A nanobody against a bacterial DUF433 protein

The surface that the binder covered on this target, a bacterial protein containing a DUF433 domain, combined a short strand, an acidic loop and one face of a helix. The binder was a 126-residue nanobody, and both chains are numbered sequentially rather than by an antibody scheme. All structures and effects on binding came from computer prediction, with none measured in a laboratory.

Target sequence: MQFEDYFYFFEDEIRLKGHRIWIDDVVNYYHQGYSPEQIASEFPGLKLEVLYATIAYYLHNQAQIDAYITQLKAWRERQYQTARTNSMMHRLRERVQRSP

Starting nanobody: QVQLVESGGGLVQAGGSLRLSCAVSGRTFSLRTMGWFRQAPGKEREFVAGILVSDGKTYVADSAKGRFTISRDNAKNSVYLQMDSLKPEDTALYYCAASNLLLSRLIYNPAVYAYWGQGTQVTVSS

Here is the predicted structure of the unmutated complex.
């Protein structure tokens, strides 16, 4: 069994298999100084095996996963800003079309 | 550790072709994404093409679409970039790169690639 067997990989997202929890959720708590047991308490129903495997996978690939999390957050922020701008432009076009 | 060594660069006339190779060695079983980037003098490193190890899906930058093809040979642990219809604008230092992560939306971003070769020069004369 390899570490990757604990995850679903989809569109740059890394989700803990069997849970609605993503690796960046776990890593964010880890960076705040939470122990594994404290992290587990934040995610009811998360099996400890899956949690420890997630932390081990992170520590084994730490520099790469830290870079991934940073870039994923930046990408999500850019998508949020683009969506907001497009919504504003749509509303402005609607106002122009309605001009008396 | 993963080591990447590019080869196949050189001088070629516009309209010509080159095939770049990237020999991949070390702990290769954990690699999930392979890519080619390039950097011209005074410009930032830019994505050229990428391939997912899992299903062989490829991504090609708009500037290279229809002209460049990325492929992978599992048996040789090698990644290739076939470059056809070369233009002077393709002149650059070409880098092979790899990630342990399965990339898609981020495949264009050099910051998420952990392993890099030293590059091979491609020069396209007019």
């Amino acid at each position: 069994m390899q570490f990757e067997d604990y995850f679903y990989f989809f569109e740059d997202e890394i989700r803990l298999k069997g849970h609605r929890i993503w690796i960046d959720d776990v890593v964010n708590y880890y960076h705040q100084g939470y122990s594994p047991e404290q992290i587990a308490s934040e995610f009811p129903g998360l099996k400890l095996e899956v949690l420890y495997a997630t932390i081990a996978y992170y520590l084994h690939n730490q520099a790469q996963i830290d870079a991934y999390i940073t870039q994923l957050k930046a990408w999500r922020e850019r998508q949020y800003q683009t969506a907001r701008t497009n919504s504003m432009m749509h509303r402005l076009r609607e106002r122009v079309q309605r001009s008396p | 550790q993963v080591q990447l060594v590019e080869s196949g660069g050189g001088l070629v006339q516009a309209g010509g072709s080159l095939r770049l190779s990237c020999a991949v060695s070390g702990r290769t079983f954990s690699l999930r994404t392979m890519g080619w980037f390039r950097q011209a003098p005074g410009k930032e490193r830019e994505f050229v093409a990428g391939i997912l190890v899992s299903d062989g899906k490829t991504y090609v930058a708009d500037s290279a679409k229809g002209r460049f093809t990325i492929s992978r040979d599992n048996a040789k642990n090698s990644v290739y970039l076939q470059m056809d219809s070369l233009k002077p604008e393709d002149t650059a230092l070409y880098y092979c790169a790899a990630s342990n992560l399965l990339l898609s939306r981020l495949i264009y971003n050099p910051a998420v690639y952990a392993y890099w070769g030293q590059g091979t020069q491609v020069t396209v004369s007019s």

On the target, the strand supplied Phe9, the loop Glu11 and Asp12, and the helix Gln64, Tyr68, Gln71, Leu72 and Trp75. The nanobody reached these through its third binding loop, CDR3, while CDR1 made contacts nearby. Each variant was built on the best design so far and compared with it. All substitutions were in the binder.

The first variant combined R105K and N109S in CDR3, and as far as binding the target went, the pair was predicted to be beneficial. Binder Arg105 had formed salt bridges with target Glu11 and Glu13. Lysine paired with Asp12 instead, keeping a positive charge at the acidic loop, and still lay against Trp75. Binder Ser109 kept the hydrogen bond to target Gln71 with less packing. Both substitutions were carried forward, though their effects could not be separated.

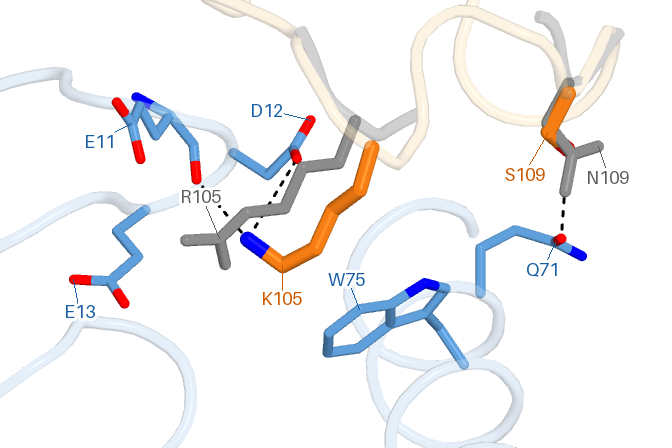
R105K and N109S near target Glu11, Asp12, Glu13, Gln71 and Trp75, with old side chains gray, new ones orange and target residues blue. Each close-up shows one of several predicted models, with close polar atoms joined by dashes; the discussion ignores those that don't recur across predictions.

Against the best design so far, a variant with F29G in CDR1 and L103F, S104I and L106Q in CDR3 likely lost heavily on binding. The model could not place it reliably. Binder Ser104 had hydrogen-bonded to target Asp12, and Leu106 had nestled against target Tyr68, Leu72 and Trp75. Removing a hydroxyl from the former site and making the latter polar were both plausible causes.

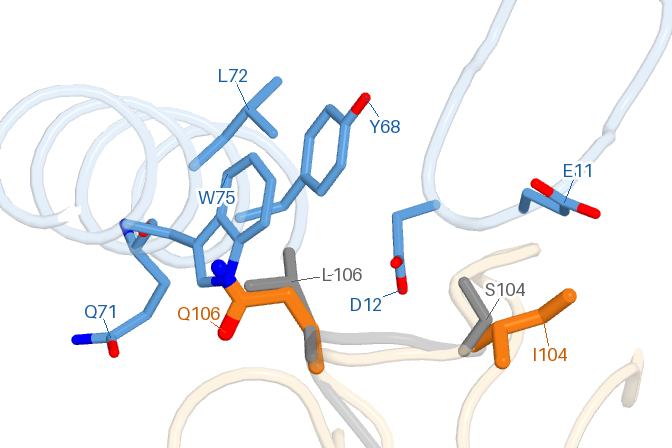
L106Q and S104I, laid onto the earlier pose, near target Glu11, Asp12, Tyr68 and Trp75.

With L102D in CDR3, the predicted affinity for the target rose sharply. Leucine had rested on target Phe9 and shared a backbone hydrogen bond with Asp12. Aspartate kept both, reached Phe10, and added hydrogen bonds to the backbone of Glu11. An acid beside an acidic loop may seem a poor match, but a short carboxylate readily accepts hydrogen bonds from backbone NH groups, which probably helped fix the two loops together. Asp102 was kept.

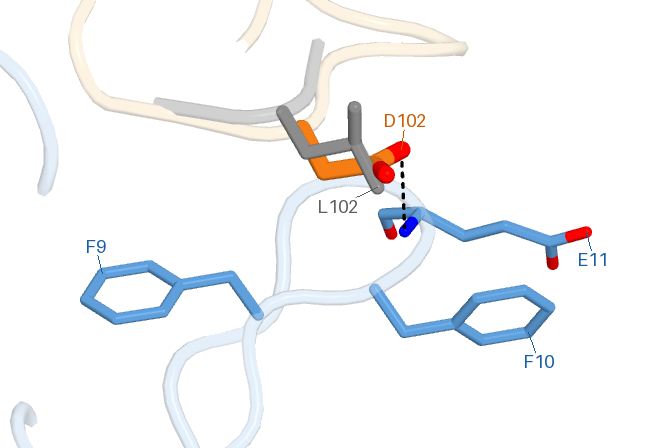
L102D beside target Phe9, Phe10 and Glu11.

The CDR3 substitution L106F was classed by the prediction as strongly affinity-reducing. Phenylalanine touched the same target residues as leucine (Asp12, Tyr68, Gln71, Leu72 and Trp75), while binder Ala111 lost contact with target Gln71. The larger ring may have fitted awkwardly in this version of the loop, but the contacts hardly explained so large a drop.

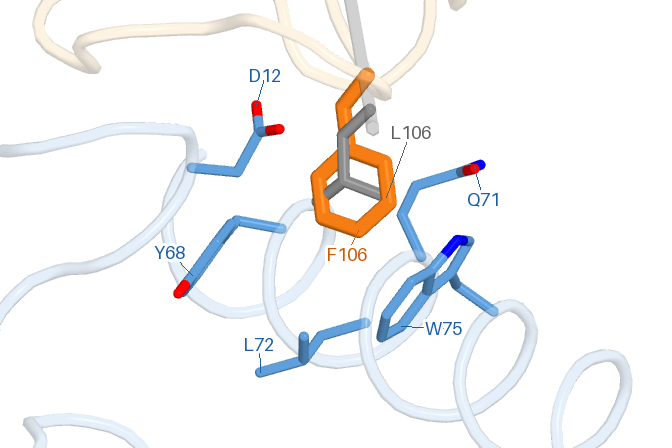
L106F among target Asp12, Tyr68, Gln71, Leu72 and Trp75.

Next, R32I in CDR1 and A111S in CDR3 were examined, and predicted binding was greatly diminished. Binder Arg32 had lain against target Phe9, whereas the shorter isoleucine found no lasting partner. Binder Ser111 hydrogen-bonded to target Gln71, where alanine had simply packed. The pose shifted and binder Asp102 also left Phe9, suggesting that the new bond was poor compensation for a looser hold on the strand.

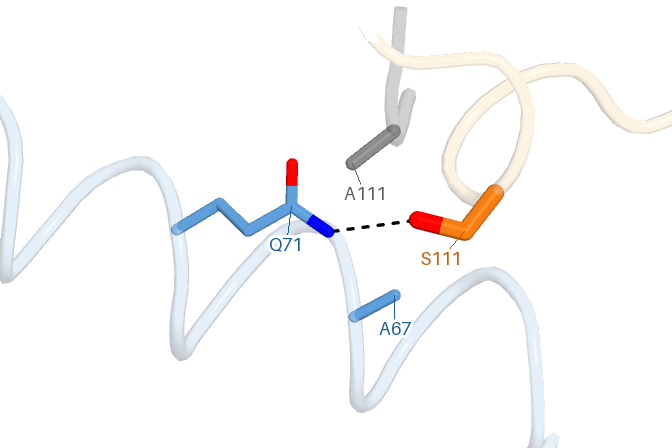
A111S near target Ala67 and Gln71.

For binding the target, L101T in CDR3 was predicted to be highly detrimental, and no dependable pose emerged. Leucine had reached target Phe9, Ile14 and Tyr68, a hydrophobic cluster joining the strands to the helix. Threonine is shorter and partly polar, so it probably could not fill that space.

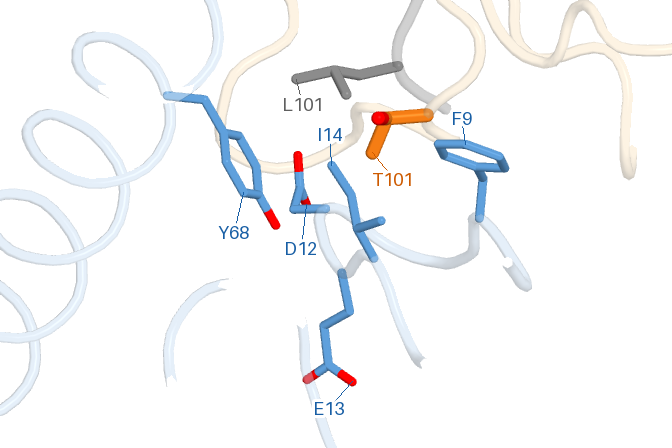
L101T near target Phe9, Ile14 and Tyr68.

A variant with F29S, K105R, L106M and S109N likely bound far less well than the best design so far. Binder Ser29 only grazed target Gln2, where phenylalanine had packed, and Met106 lacked leucine's contact with target Trp75. Binder Arg105 kept the salt bridge to target Asp12, and Asn109 added packing on Gln71. Elsewhere, binder Leu101 left target Phe9 and Asp102 left Phe10, so reduced contact with aromatic residues was a possible cause.

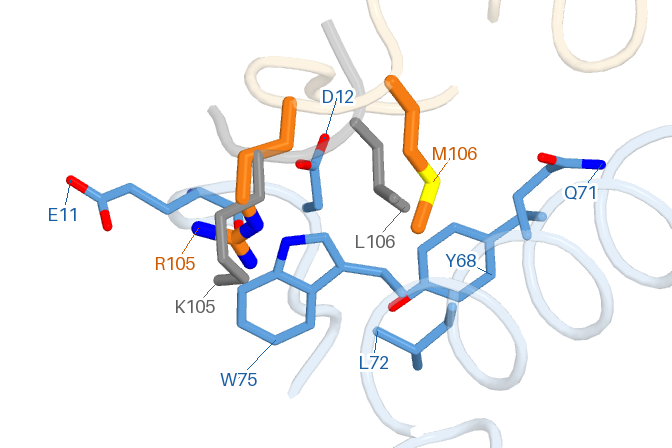
L106M and K105R near target Glu11, Asp12, Tyr68 and Trp75.

With L103H and A111R in CDR3, the computed affinity fell steeply and the binder's placement became uncertain. Binder Leu103 had only brushed target Asp12, while Ala111 had sat against target Gln71. A long, charged arginine may have crowded the helix, or histidine may have altered the shape of CDR3.

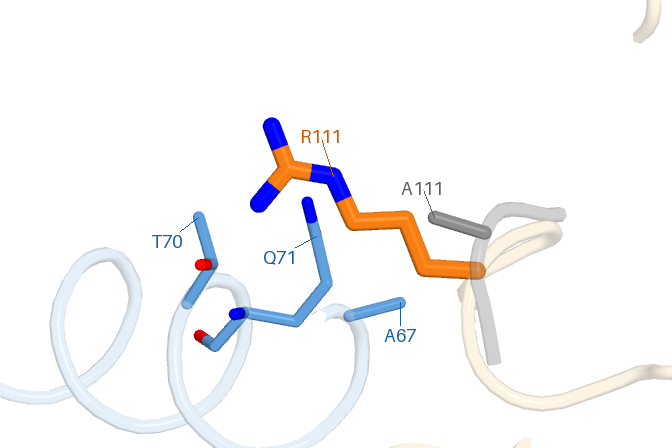
A111R, laid onto the earlier pose, near target Ala67, Thr70 and Gln71.

The prediction classed the CDR3 combination D102Y, L103I, S104N and L106F as strongly affinity-reducing, with no trustworthy pose. It replaced binder Asp102 and Ser104, both hydrogen-bonded to the target's acidic loop, with larger residues that may not have fitted there. It also included L106F, which had already fared badly alone on this design.

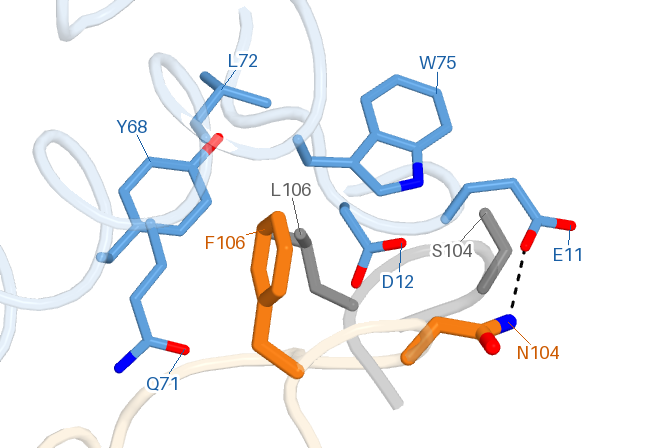
L106F and S104N near target Glu11, Asp12, Tyr68 and Trp75.

Here F29D, L101F, L106F and V112L were examined together, and predicted binding was enhanced. Binder Asp29 gave up the contact with target Gln2. In CDR3, Phe101 kept the hydrophobic cluster and added target Gln64, while Phe106 kept leucine's partners. Binder Leu112 retained valine's contacts with target Tyr68 and Gln71, reached Ala67 and made a backbone hydrogen bond to Gln64. Binder Asn100 gained hydrogen bonds to target Glu4 and Tyr57.

All four substitutions were carried forward. Since L106F had lowered predicted binding alone, either the others outweighed its cost or the changed neighbors let the ring fit better.

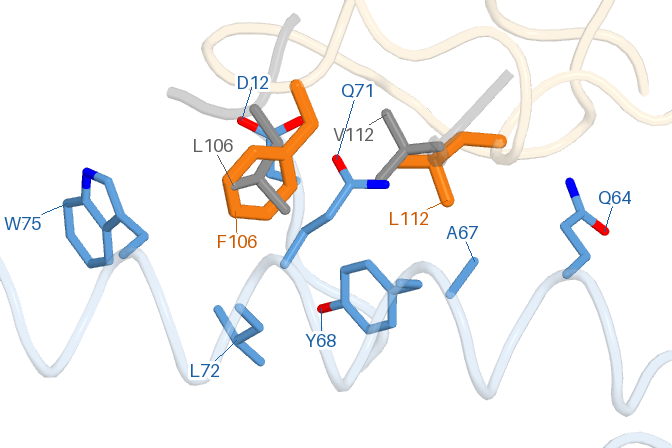
L106F and V112L near target Gln64, Ala67, Tyr68, Gln71 and Trp75.

As far as modelled binding went, D102N with K105L in CDR3 was very detrimental. Binder Asn102 kept a hydrogen bond to the backbone of target Glu11, but lost Phe10 and the backbone-to-backbone bonds with the loop. Binder Leu105 still lay against target Trp75 but could not form a salt bridge with Asp12. Binder Asn100 lost hydrogen bonds too. Either charge, or both, may have been steadying CDR3.

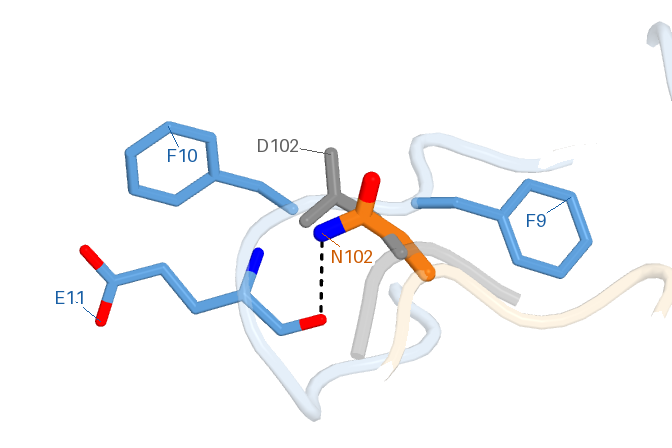
D102N beside target Phe9, Phe10 and Glu11.

Against the best design so far, the combination R32W, F101L, L103Y and L112V likely lost by a wide margin, and its pose could not be settled. It shrank binder residues 101 and 112 while keeping Phe106, recreating a set that had fared poorly before. The bulky Trp32 and Tyr103, at positions that had bordered target Phe9 and Asp12 respectively, could also have been responsible.

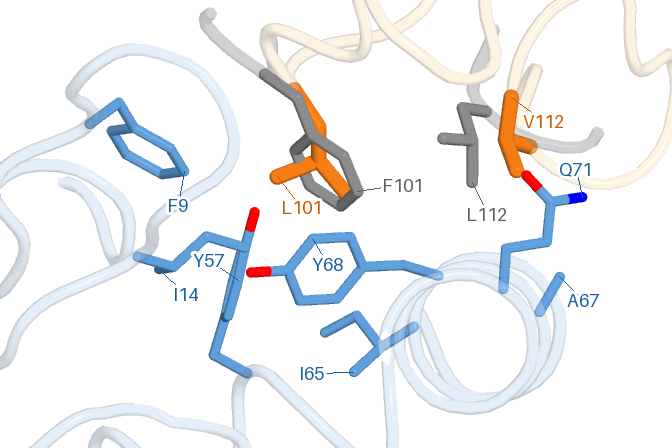
F101L and L112V near target Phe9, Ile14, Ala67, Tyr68 and Gln71.

With F101L, D102L, K105R and F106L, all returns to starting residues in CDR3, the expected affinity dropped a long way. Binder Leu101 lost target Phe9 and Ile14, and Leu102 lost Phe10 and the hydrogen bonds to the acidic loop. Binder Leu106 kept the same partners, and Arg105 added a salt bridge to target Glu11. The extra ion pair apparently could not offset the lost packing and backbone bonds.

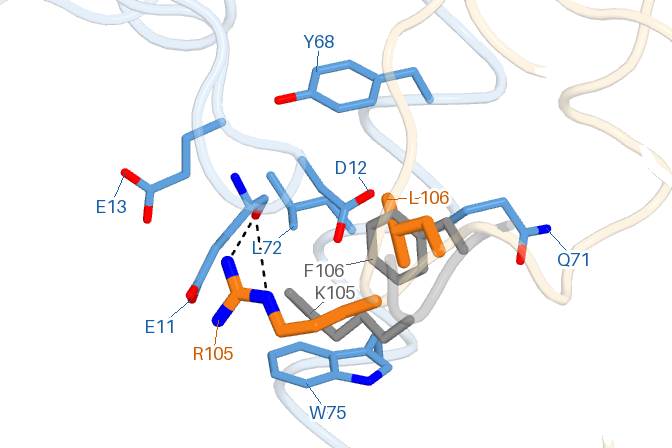
F106L and K105R near target Glu11, Asp12, Tyr68 and Trp75.

A variant carrying R32H, D102P, S109Y and A114V was predicted to be strongly affinity-reducing. Binder His32 scarcely reached target Phe9. Pro102 still packed against the strand but lost the hydrogen bonds to target Glu11, as befits a residue with neither a backbone NH nor a polar side chain. Binder Tyr109 found target Arg78, and Val114 settled against Gln64, but these gains on the helix seemed insufficient, with binder Asn100 also losing its hydrogen bonds.

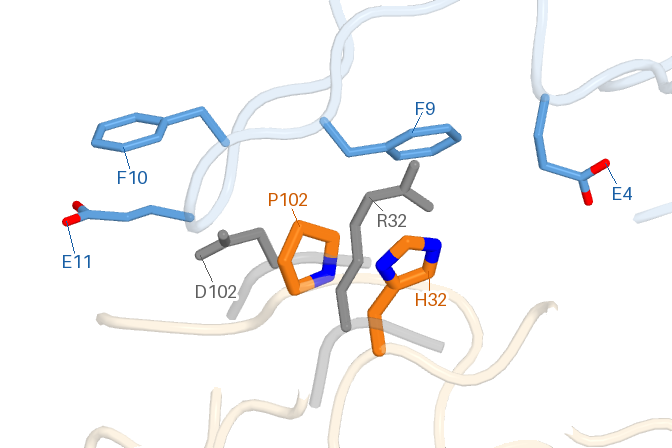
D102P and R32H near target Glu4, Phe9, Phe10 and Glu11.

When S54K in CDR2 was examined, predicted binding was essentially unaffected. Serine had made no lasting contact, and lysine only skimmed target Phe10, so the position probably lay too far out for the charge to matter. The best design so far kept its serine.

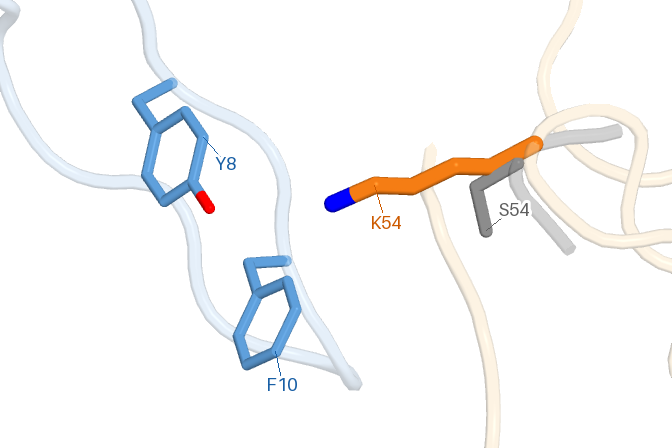
S54K near target Tyr8 and Phe10.

For binding the target, D102W with L112T in CDR3 was computed to be severely detrimental, leaving no reliable pose. Tryptophan put a large ring where aspartate had fitted against the backbone of target Glu11. Threonine shortened the side chain that had covered target Ala67, Tyr68 and Gln71 and made it more polar. Either could have unseated the loop.

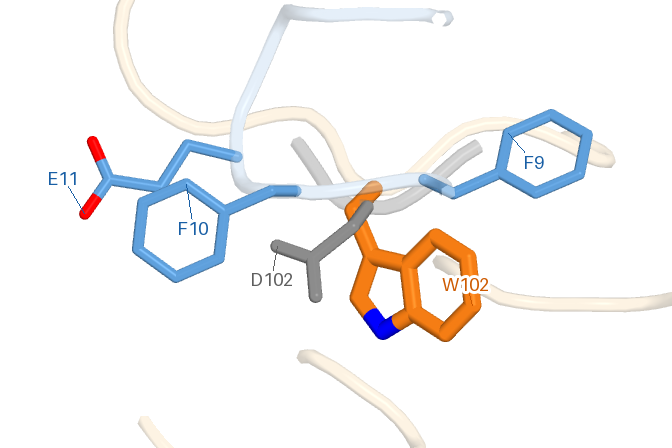
D102W beside target Phe9, Phe10 and Glu11.

Against the best design so far, a variant with M34F in CDR1, L52G in CDR2, and Y108S and S109N in CDR3 likely won on binding. Binder Asn109 kept serine's hydrogen bond to target Gln71 and added packing there, while Leu112 lost that contact and Asn100 lost its bonds to target Tyr57 and Gln64. Binder positions 34, 52 and 108 had no steady contact before or after. The contacts left the gain largely unexplained, and an indirect effect on loop shape was possible. All four substitutions were kept.

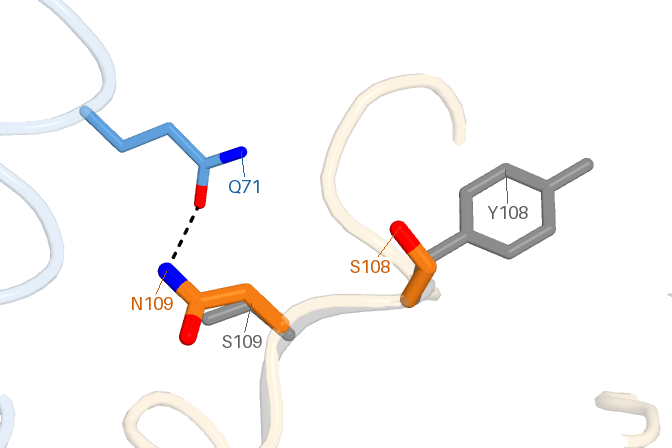
S109N and Y108S with target Gln71.

That variant was the best overall, with a confidently modelled interface and far better predicted binding than the start. It carried F29D, M34F, L52G, L101F, L102D, R105K, L106F, Y108S and V112L, with position 109 back at asparagine.

Final nanobody: QVQLVESGGGLVQAGGSLRLSCAVSGRTDSLRTFGWFRQAPGKEREFVAGIGVSDGKTYVADSAKGRFTISRDNAKNSVYLQMDSLKPEDTALYYCAASNFDLSKFISNPALYAYWGQGTQVTVSS

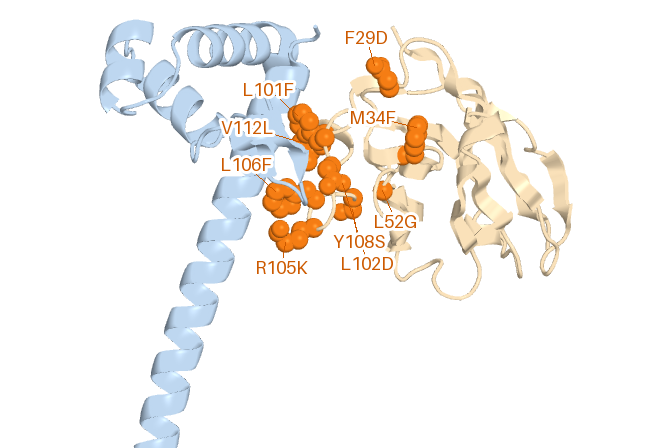
The whole final complex, with the target pale blue, the binder pale orange and side chains that differ from the start as orange spheres.

For this target, the predictions favored a CDR3 that joined hydrophobic packing to hydrogen bonds with the acidic loop. Binder position 101 called for a large hydrophobic side chain against target Phe9, Ile14 and Tyr68, and position 102 for an aspartate against the backbone of Glu11. These preferences had the clearest support, each resting on a single substitution. Binder position 106 suited a hydrophobic residue against target Tyr68, Leu72 and Trp75, with phenylalanine succeeding only alongside changes that included Phe101 and Leu112. More tentatively, the predictions favored binder Ser104 and Lys105 at target Asp12, a small polar residue at 109 for Gln71, leucine at 112 along the helix, and Arg32 beside Phe9.

The predictions argued against threonine at 101 and against phenylalanine at 106 introduced alone. Variants that replaced Asp102 or Arg32, enlarged Ser104 or Ala111, altered Leu103, or removed the charge at 105 also did poorly, although each carried other substitutions that may have shared the blame.